# Substitutions in a nanobody against pyocin activator protein PrtN

The target was pyocin activator protein PrtN from Morganellaceae, possibly a single domain of it: MIKTKNEPHILPAVKPYSQQLYDLYQVAQFLKENGDSPTDILEKMRNKHYPTPNSLIKGGERYKQAPWTLEEVVDLLDIQALNHDIEYLNKLSNRKK

The starting nanobody, numbered sequentially along its chain, was: EVQLVESGGGVVQPGGSLRLSCAASGFTLSSYSMYWYRQAAGIERELIAAIFIMGLTEYVDSVKGRFTISRDNSENTMYLQMNSLRAEDTGLYYCARQDSLYGPLQSDRRLLSWGQGTLVTVSS

Predicted complex (target, then binder):
Amino acid sequence: MIKTKNEPHILPAVKPYSQQLYDLYQVAQFLKENGDSPTDILEKMRNKHYPTPNSLIKGGERYKQAPWTLEEVVDLLDIQALNHDIEYLNKLSNRKK
Amino acid sequence: EVQLVESGGGVVQPGGSLRLSCAASGFTLSSYSMYWYRQAAGIERELIAAIFIMGLTEYVDSVKGRFTISRDNSENTMYLQMNSLRAEDTGLYYCARQDSLYGPLQSDRRLLSWGQGTLVTVSS
Repeated sequence: MIKTKNEPHILPAVKPYSQQLYDLYQVAQFLKENGDSPTDILEKMRNKHYPTPNSLIKGGERYKQAPWTLEEVVDLLDIQALNHDIEYLNKLSNRKK
Repeated sequence: EVQLVESGGGVVQPGGSLRLSCAASGFTLSSYSMYWYRQAAGIERELIAAIFIMGLTEYVDSVKGRFTISRDNSENTMYLQMNSLRAEDTGLYYCARQDSLYGPLQSDRRLLSWGQGTLVTVSS
């Protein structure tokens, strides 16, 4: 099966967790377009104490205290990985309805 | 019917301060990512600051520490506080709204709604 229909766009986000993940993507994309490397982005995310993608996706107090990882930055900017996480979070929101 | 109206531009000496306003109508400002751009004569319009839907903010390095983006949701207005102004800050300042809900790129100017701009001149 050929995946030719996944042009560069992000799946619709719904409140609250997938919208928060989308906003983190926008921060990371802003920094990338202004010349920051993934390592620069990582340090900035840590210094601003932004919630990590794992803290939004998995929940729990343990994940709130974990620092950002480089993998989280890379995956956040990988549209396929981002859309996978947005889809997961959207499905969780729908089930709680 | 989306409208963005910038105000607060003017002439100021180096080291001075200005506060720009962007009054929004036809939409709820806090439901969209919002941006400030500026354009000096003969140069491409450049993104300088962003405030995202959940309130996170970012700045380009040239203005970081001197400019502060904020919003007042009760007045449906975004602000840019500009301190320690320099001659190179002279230009036309635009507010912009990201029209593409959940789009991949904040920098695709075809997907932005623009205000008319307000002129800032840093000069003696």

All structures and binding changes described here were predicted by computation, not observed in experiments.

## Variant 1: I53->Y, Y102->I and S107->H

In the binder, I53 of CDR2 grazed target D23, while in CDR3, Y102 rested on target P12 and S107 just reached target E33. The binder was changed at all three positions, with no net effect on predicted binding.

Y53 hydrogen-bonded to target Q19 and, through its backbone, D23. I102 lay against target I10 and P12, and H107 hydrogen-bonded to target E33. These contacts brought no evident advantage, and the starting design was retained.

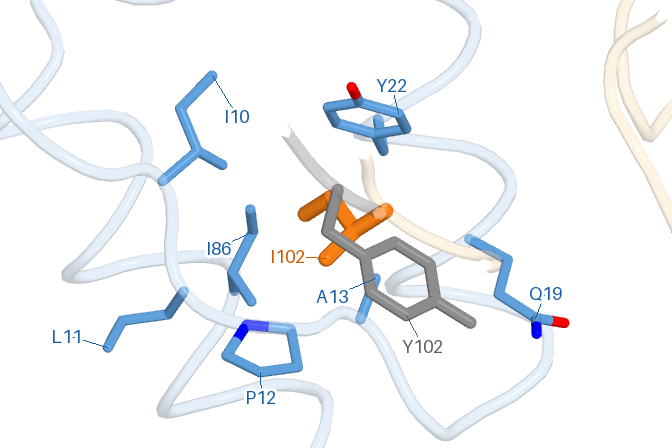
Y102->I is shown near target I10 and P12, with the old side chain gray, the new one orange and target residues blue. Only one of the repeated predictions is pictured each time, with dashes for its possible hydrogen bonds; the discussion ignores those that don't recur across predictions.

## Variant 2: E58->L

Binder E58, in CDR2, lay against target V27, F30 and L31 and formed a salt bridge with K48. With leucine substituted, the binder was predicted to bind worse.

No reliable pose emerged, but losing the charge that paired with target K48 was a plausible cause. E58 was kept.

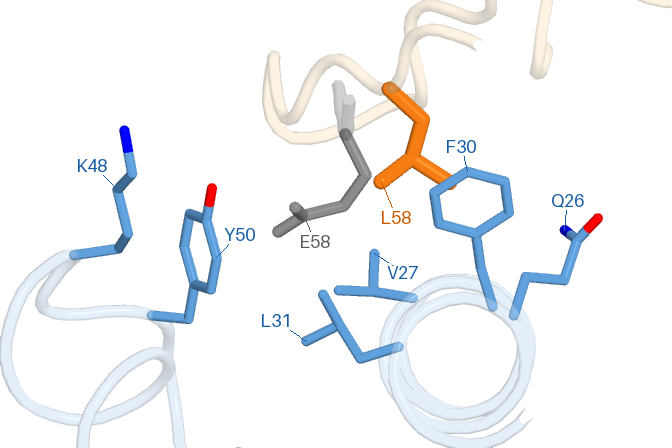
E58->L is shown with target V27, F30, L31 and K48.

## Variant 3: Y35->R, F52->Y and L56->V

Binder Y35, in CDR1, hydrogen-bonded to target Q26. In CDR2, F52 covered the target's helical residues D23, Q26, V27 and F30, and L56 touched target V27 and Y50. The prediction was that the three substitutions together weakened binding.

The complex could not be modelled with confidence, and no single substitution could be blamed. None was carried forward.

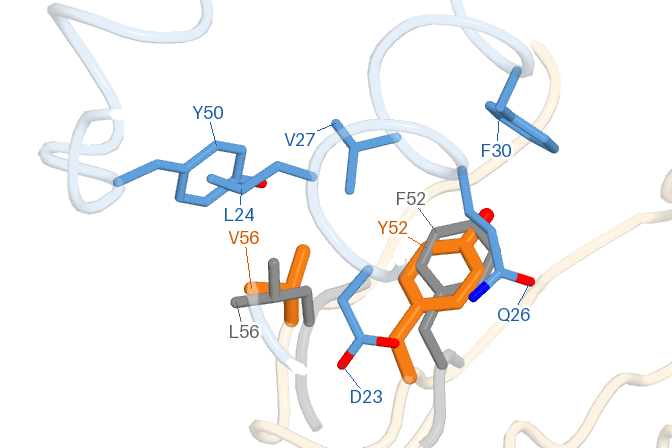
F52->Y and L56->V are shown with target D23, Q26, V27, F30 and Y50.

## Variant 4: Y102->L

Binder Y102 rested on P12 in a target loop. Binding was computed for leucine at this position, which neither helped nor hurt.

L102 met target H9, while binder L101 took over the contact with P12. This exchange suggested an adaptable part of the interface, consistent with the earlier tolerance of isoleucine. Y102 remained.

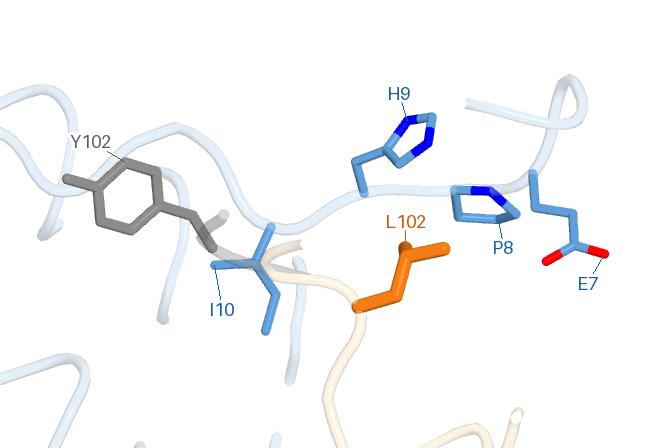
Y102->L is shown near target E7, P8, H9 and I10, with the old binder laid onto the new pose.

## Variant 5: F52->K

Lysine replaced the binder ring that covered target D23, Q26, V27 and F30. With this substitution present, the binder's hold was expected to loosen greatly.

There was no dependable pose to inspect. A flexible, charged chain probably could not replace a broad aromatic face against V27 and F30. The variant was dropped.

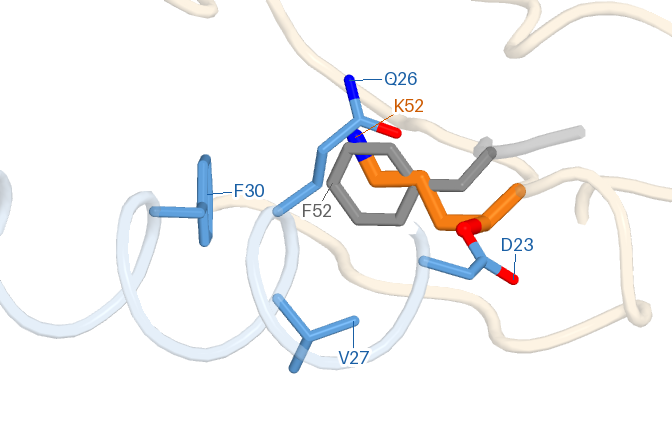
F52->K is shown with target D23, Q26, V27 and F30.

## Variant 6: A50->W, L56->I and G103->Y

In the binder's CDR2, A50 touched target F30 and L56 touched V27 and Y50. The backbone of G103, in CDR3, hydrogen-bonded to target Y22. Changing all three severely impaired predicted binding.

The binder's placement was uncertain. Large rings at two formerly small positions may have crowded the interface, although their effects were not separated. The starting design remained the best design so far.

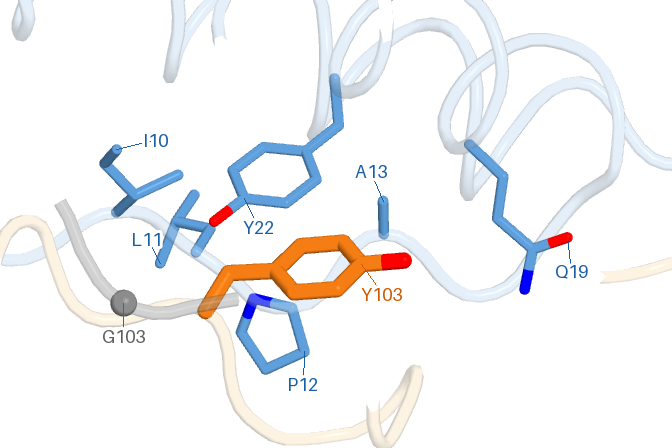
G103->Y is shown with target I10, P12, Q19 and Y22.

## Variant 7: P104->Y

Binder P104, in CDR3, only brushed target P8, I10 and Y25. With tyrosine there, the binder was predicted to bind about equally well.

Y104 made a backbone hydrogen bond to target Y25, and binder Q106 gained contact with target E33. The position apparently had room for a larger residue without needing one, and proline stayed.

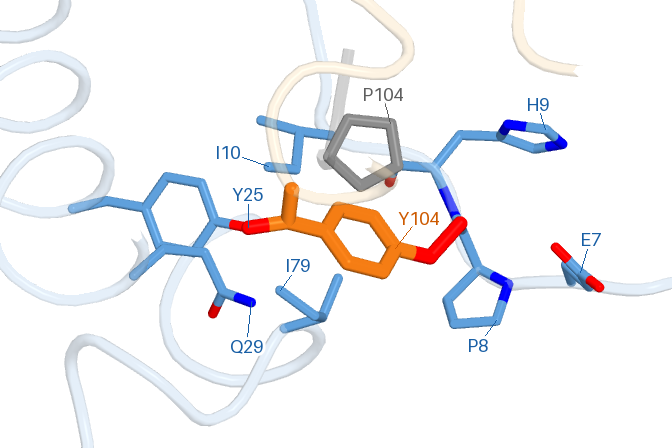
P104->Y is shown with target P8, I10 and Y25.

## Variant 8: F52->N, Q98->K and G103->S

Binder F52 lay across the target helix from D23 to F30. In CDR3, Q98 hydrogen-bonded to target Y22 and Q26, and the G103 backbone to Y22. The expectation from modelling was that these substitutions greatly weakened binding.

No trustworthy pose was obtained, and the variant was set aside. Losing the ring at 52 may have contributed, as with lysine, but so may either CDR3 substitution.

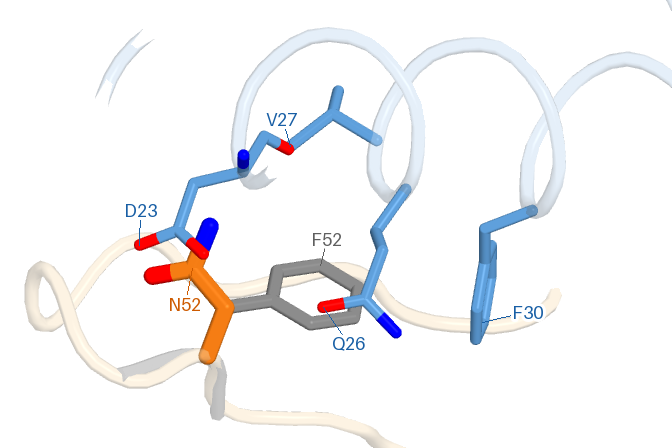
F52->N is shown with target D23, Q26, V27 and F30, with the variant laid onto the earlier design's pose.

## Variant 9: E58->D, G103->W and P104->V

Binder E58 paired with target K48, G103 bonded through its backbone to target Y22, and P104 skimmed target P8, I10 and Y25. Binding was modelled for the triple substitution, which hurt it badly.

The new contacts could not be assigned. The shorter aspartate might have reached K48 poorly, or tryptophan might have distorted a loop suited to glycine. All three substitutions were discarded.

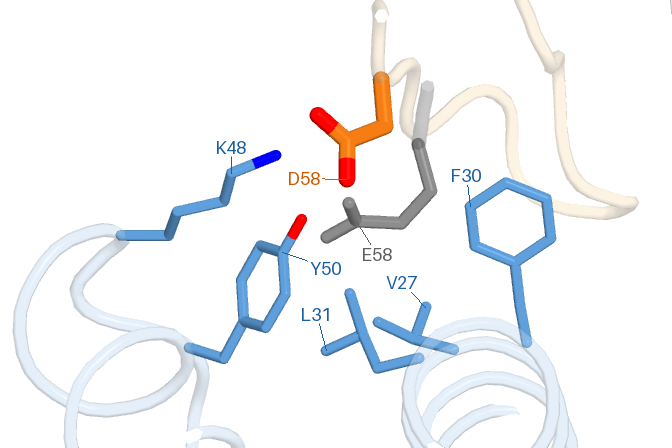
E58->D is shown with target V27, F30, L31 and K48.

## Variant 10: F52->H, P104->R and Q106->F

Binder F52 and the CDR3 residue Q106 both leaned on target F30, while P104 lightly touched target P8, I10 and Y25. With all three replaced, the predicted hold loosened sharply.

The binding arrangement was unresolved. Histidine, smaller and more polar than phenylalanine, may have covered the helix poorly, though it was not tested alone. The starting design still stood.

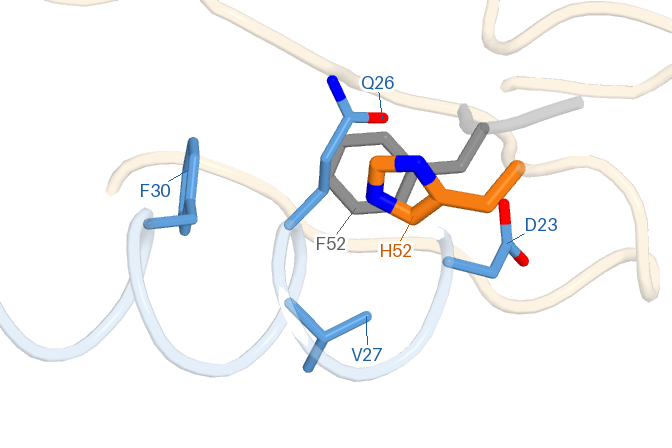
F52->H is shown with target D23, Q26, V27 and F30.

## Variant 11: M54->T

Binder M54, in CDR2, touched target Q19, Q20 and D23 and made a backbone hydrogen bond to D23. It was changed to threonine, and what followed was an enhancement of predicted binding.

T54 kept the backbone bond and added a side-chain hydrogen bond to target D23, which binder L56 now also touched. A short hydroxyl-bearing residue probably suited this polar patch better than methionine. This variant became the best design so far.

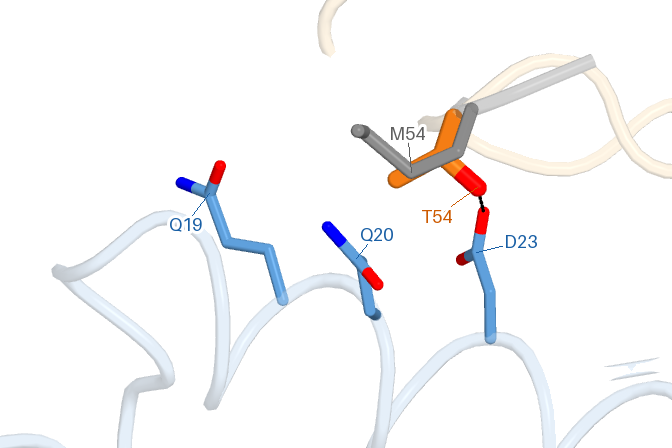
M54->T is shown with target Q19, Q20 and D23.

## Variant 12: A50->M

The methyl group of binder A50 sat against target F30. With methionine in its place, the binder was expected to bind far worse than the T54 design.

M50 still touched F30, and binder E58 and the T57 backbone gained hydrogen bonds to target Y50. However, binder F52, L56 and E58 lost their packing against target F30, V27 and L31, respectively. The longer side chain apparently wedged its neighbors off the helix. Alanine was retained.

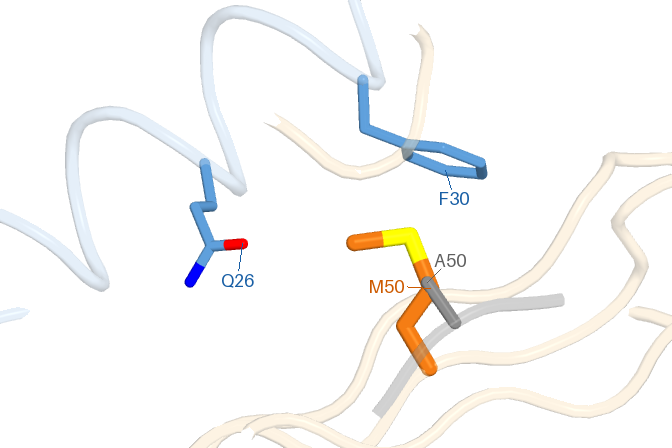
A50->M is shown with target Q26 and F30.

## Variant 13: F52->Y, T57->Y and L105->V

Binder F52 covered target D23, Q26, V27 and F30. T57, in CDR2, scarcely reached target K48 and Y50, and L105, in CDR3, touched target Q29. The prediction was that the three substitutions strengthened binding.

Y52 no longer touched F30 but kept the other helix contacts and hydrogen-bonded to the backbone of target Q26. Y57 lay against target K48 and made backbone hydrogen bonds to K48 and Y50, while V105 met target Y25, Q26 and Q29. Binder I53 and L56 gained contacts with target Q19 and L24, respectively, although binder Y102 left target A13 and binder D61 approached the like-charged target D36.

The added packing and hydrogen bonds probably outweighed these costs, but no substitution could be credited alone. Tyrosine's acceptance here suggested that Y35->R or L56->V had contributed to the loss in variant 3. All three substitutions joined T54 in the best design so far.

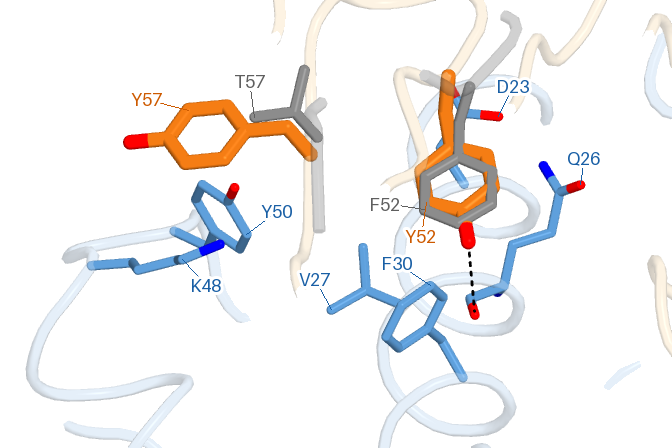
F52->Y and T57->Y are shown with target D23, Q26, V27, F30, K48 and Y50.

## Variant 14: S33->P

Binder S33, in CDR1, hydrogen-bonded to target Q26. Binding was computed for proline here, which made little difference.

P33 only grazed Q26, but binder Q98 gained a hydrogen bond to that residue, perhaps compensating. Serine was kept.

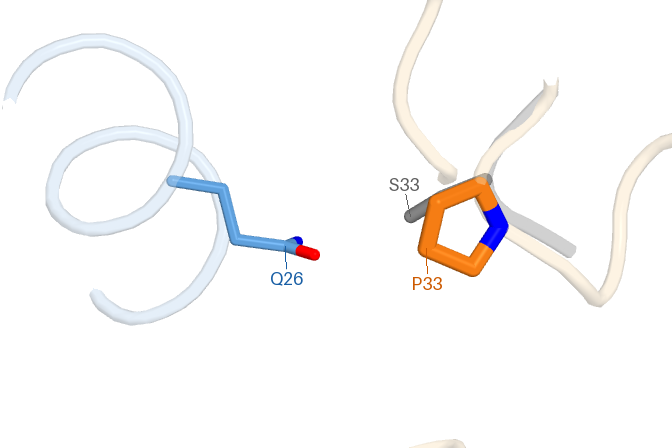
S33->P is shown beside target Q26.

## Variant 15: D108->G

Binder D108, in CDR3, had no persistent contact with the target. Provided glycine replaced it, the binder's hold was predicted to tighten.

G108 made no lasting contact either, but the pose shifted. Binder Y35 gained a hydrogen bond to target Q26 and binder R110 a salt bridge with target E33, while binder V105 lost contact with Q26. The benefit was probably indirect, arising from a more flexible loop or the removal of a negative charge near R110. This became the best design so far.

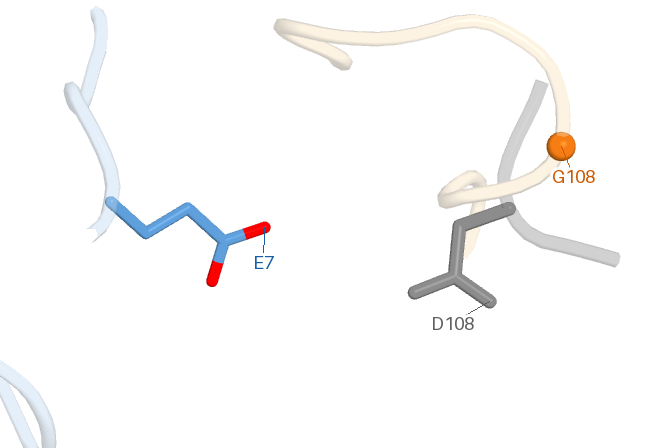
D108->G is shown with target E7.

## Variant 16: S33->P in the G108 design

Binder S33 still hydrogen-bonded to target Q26 in the shifted pose. It was again changed to proline, with no net effect on predicted binding.

P33 made only glancing contact, and binder Y35 lost its bond to target Q26. Binder V105 gained packing against target Y25 and Q29, possibly offsetting these losses. The substitution was not kept.

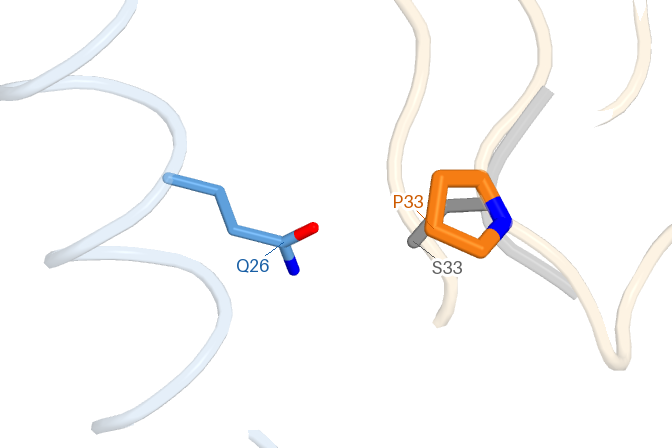
S33->P is shown with target Q26.

## The final design and what the target favors

The best design overall was variant 15, carrying F52->Y, M54->T, T57->Y, L105->V and D108->G. It was predicted to bind far better than the starting nanobody, with a confidently modelled interface.

Its sequence was: EVQLVESGGGVVQPGGSLRLSCAASGFTLSSYSMYWYRQAAGIERELIAAIYITGLYEYVDSVKGRFTISRDNSENTMYLQMNSLRAEDTGLYYCARQDSLYGPVQSGRRLLSWGQGTLVTVSS

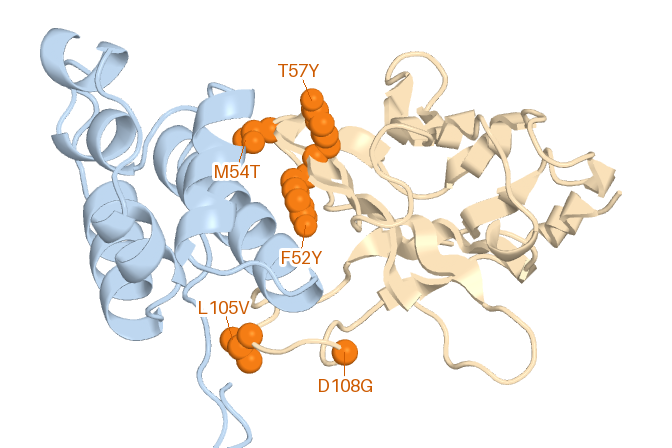
The final complex is shown with the target pale blue, the binder pale orange and the side chains that differ from the start as orange spheres.

The predictions favored a binder whose CDR2 fitted closely against the target's helical surface from Q19 to L31. That fit called for a small residue at binder position 50, a phenylalanine or tyrosine ring at 52, and threonine at 54 to bond with target D23. Binder L56 supplied nonpolar packing, while Y57 and the negatively charged E58 engaged target K48. Around this core, binder Y35 bonded to target Q26, framework residues L47 and V60 covered target F30, and glycine at 108 appeared to let R110 reach target E33.

Binder positions 33, 102 and 104 accepted some substitutions without predicted gain. The predictions argued against bulk at 50, lysine at 52 and leucine at 58. They also disfavored small polar residues at 52 and replacement of G103, although that evidence came only from combined substitutions.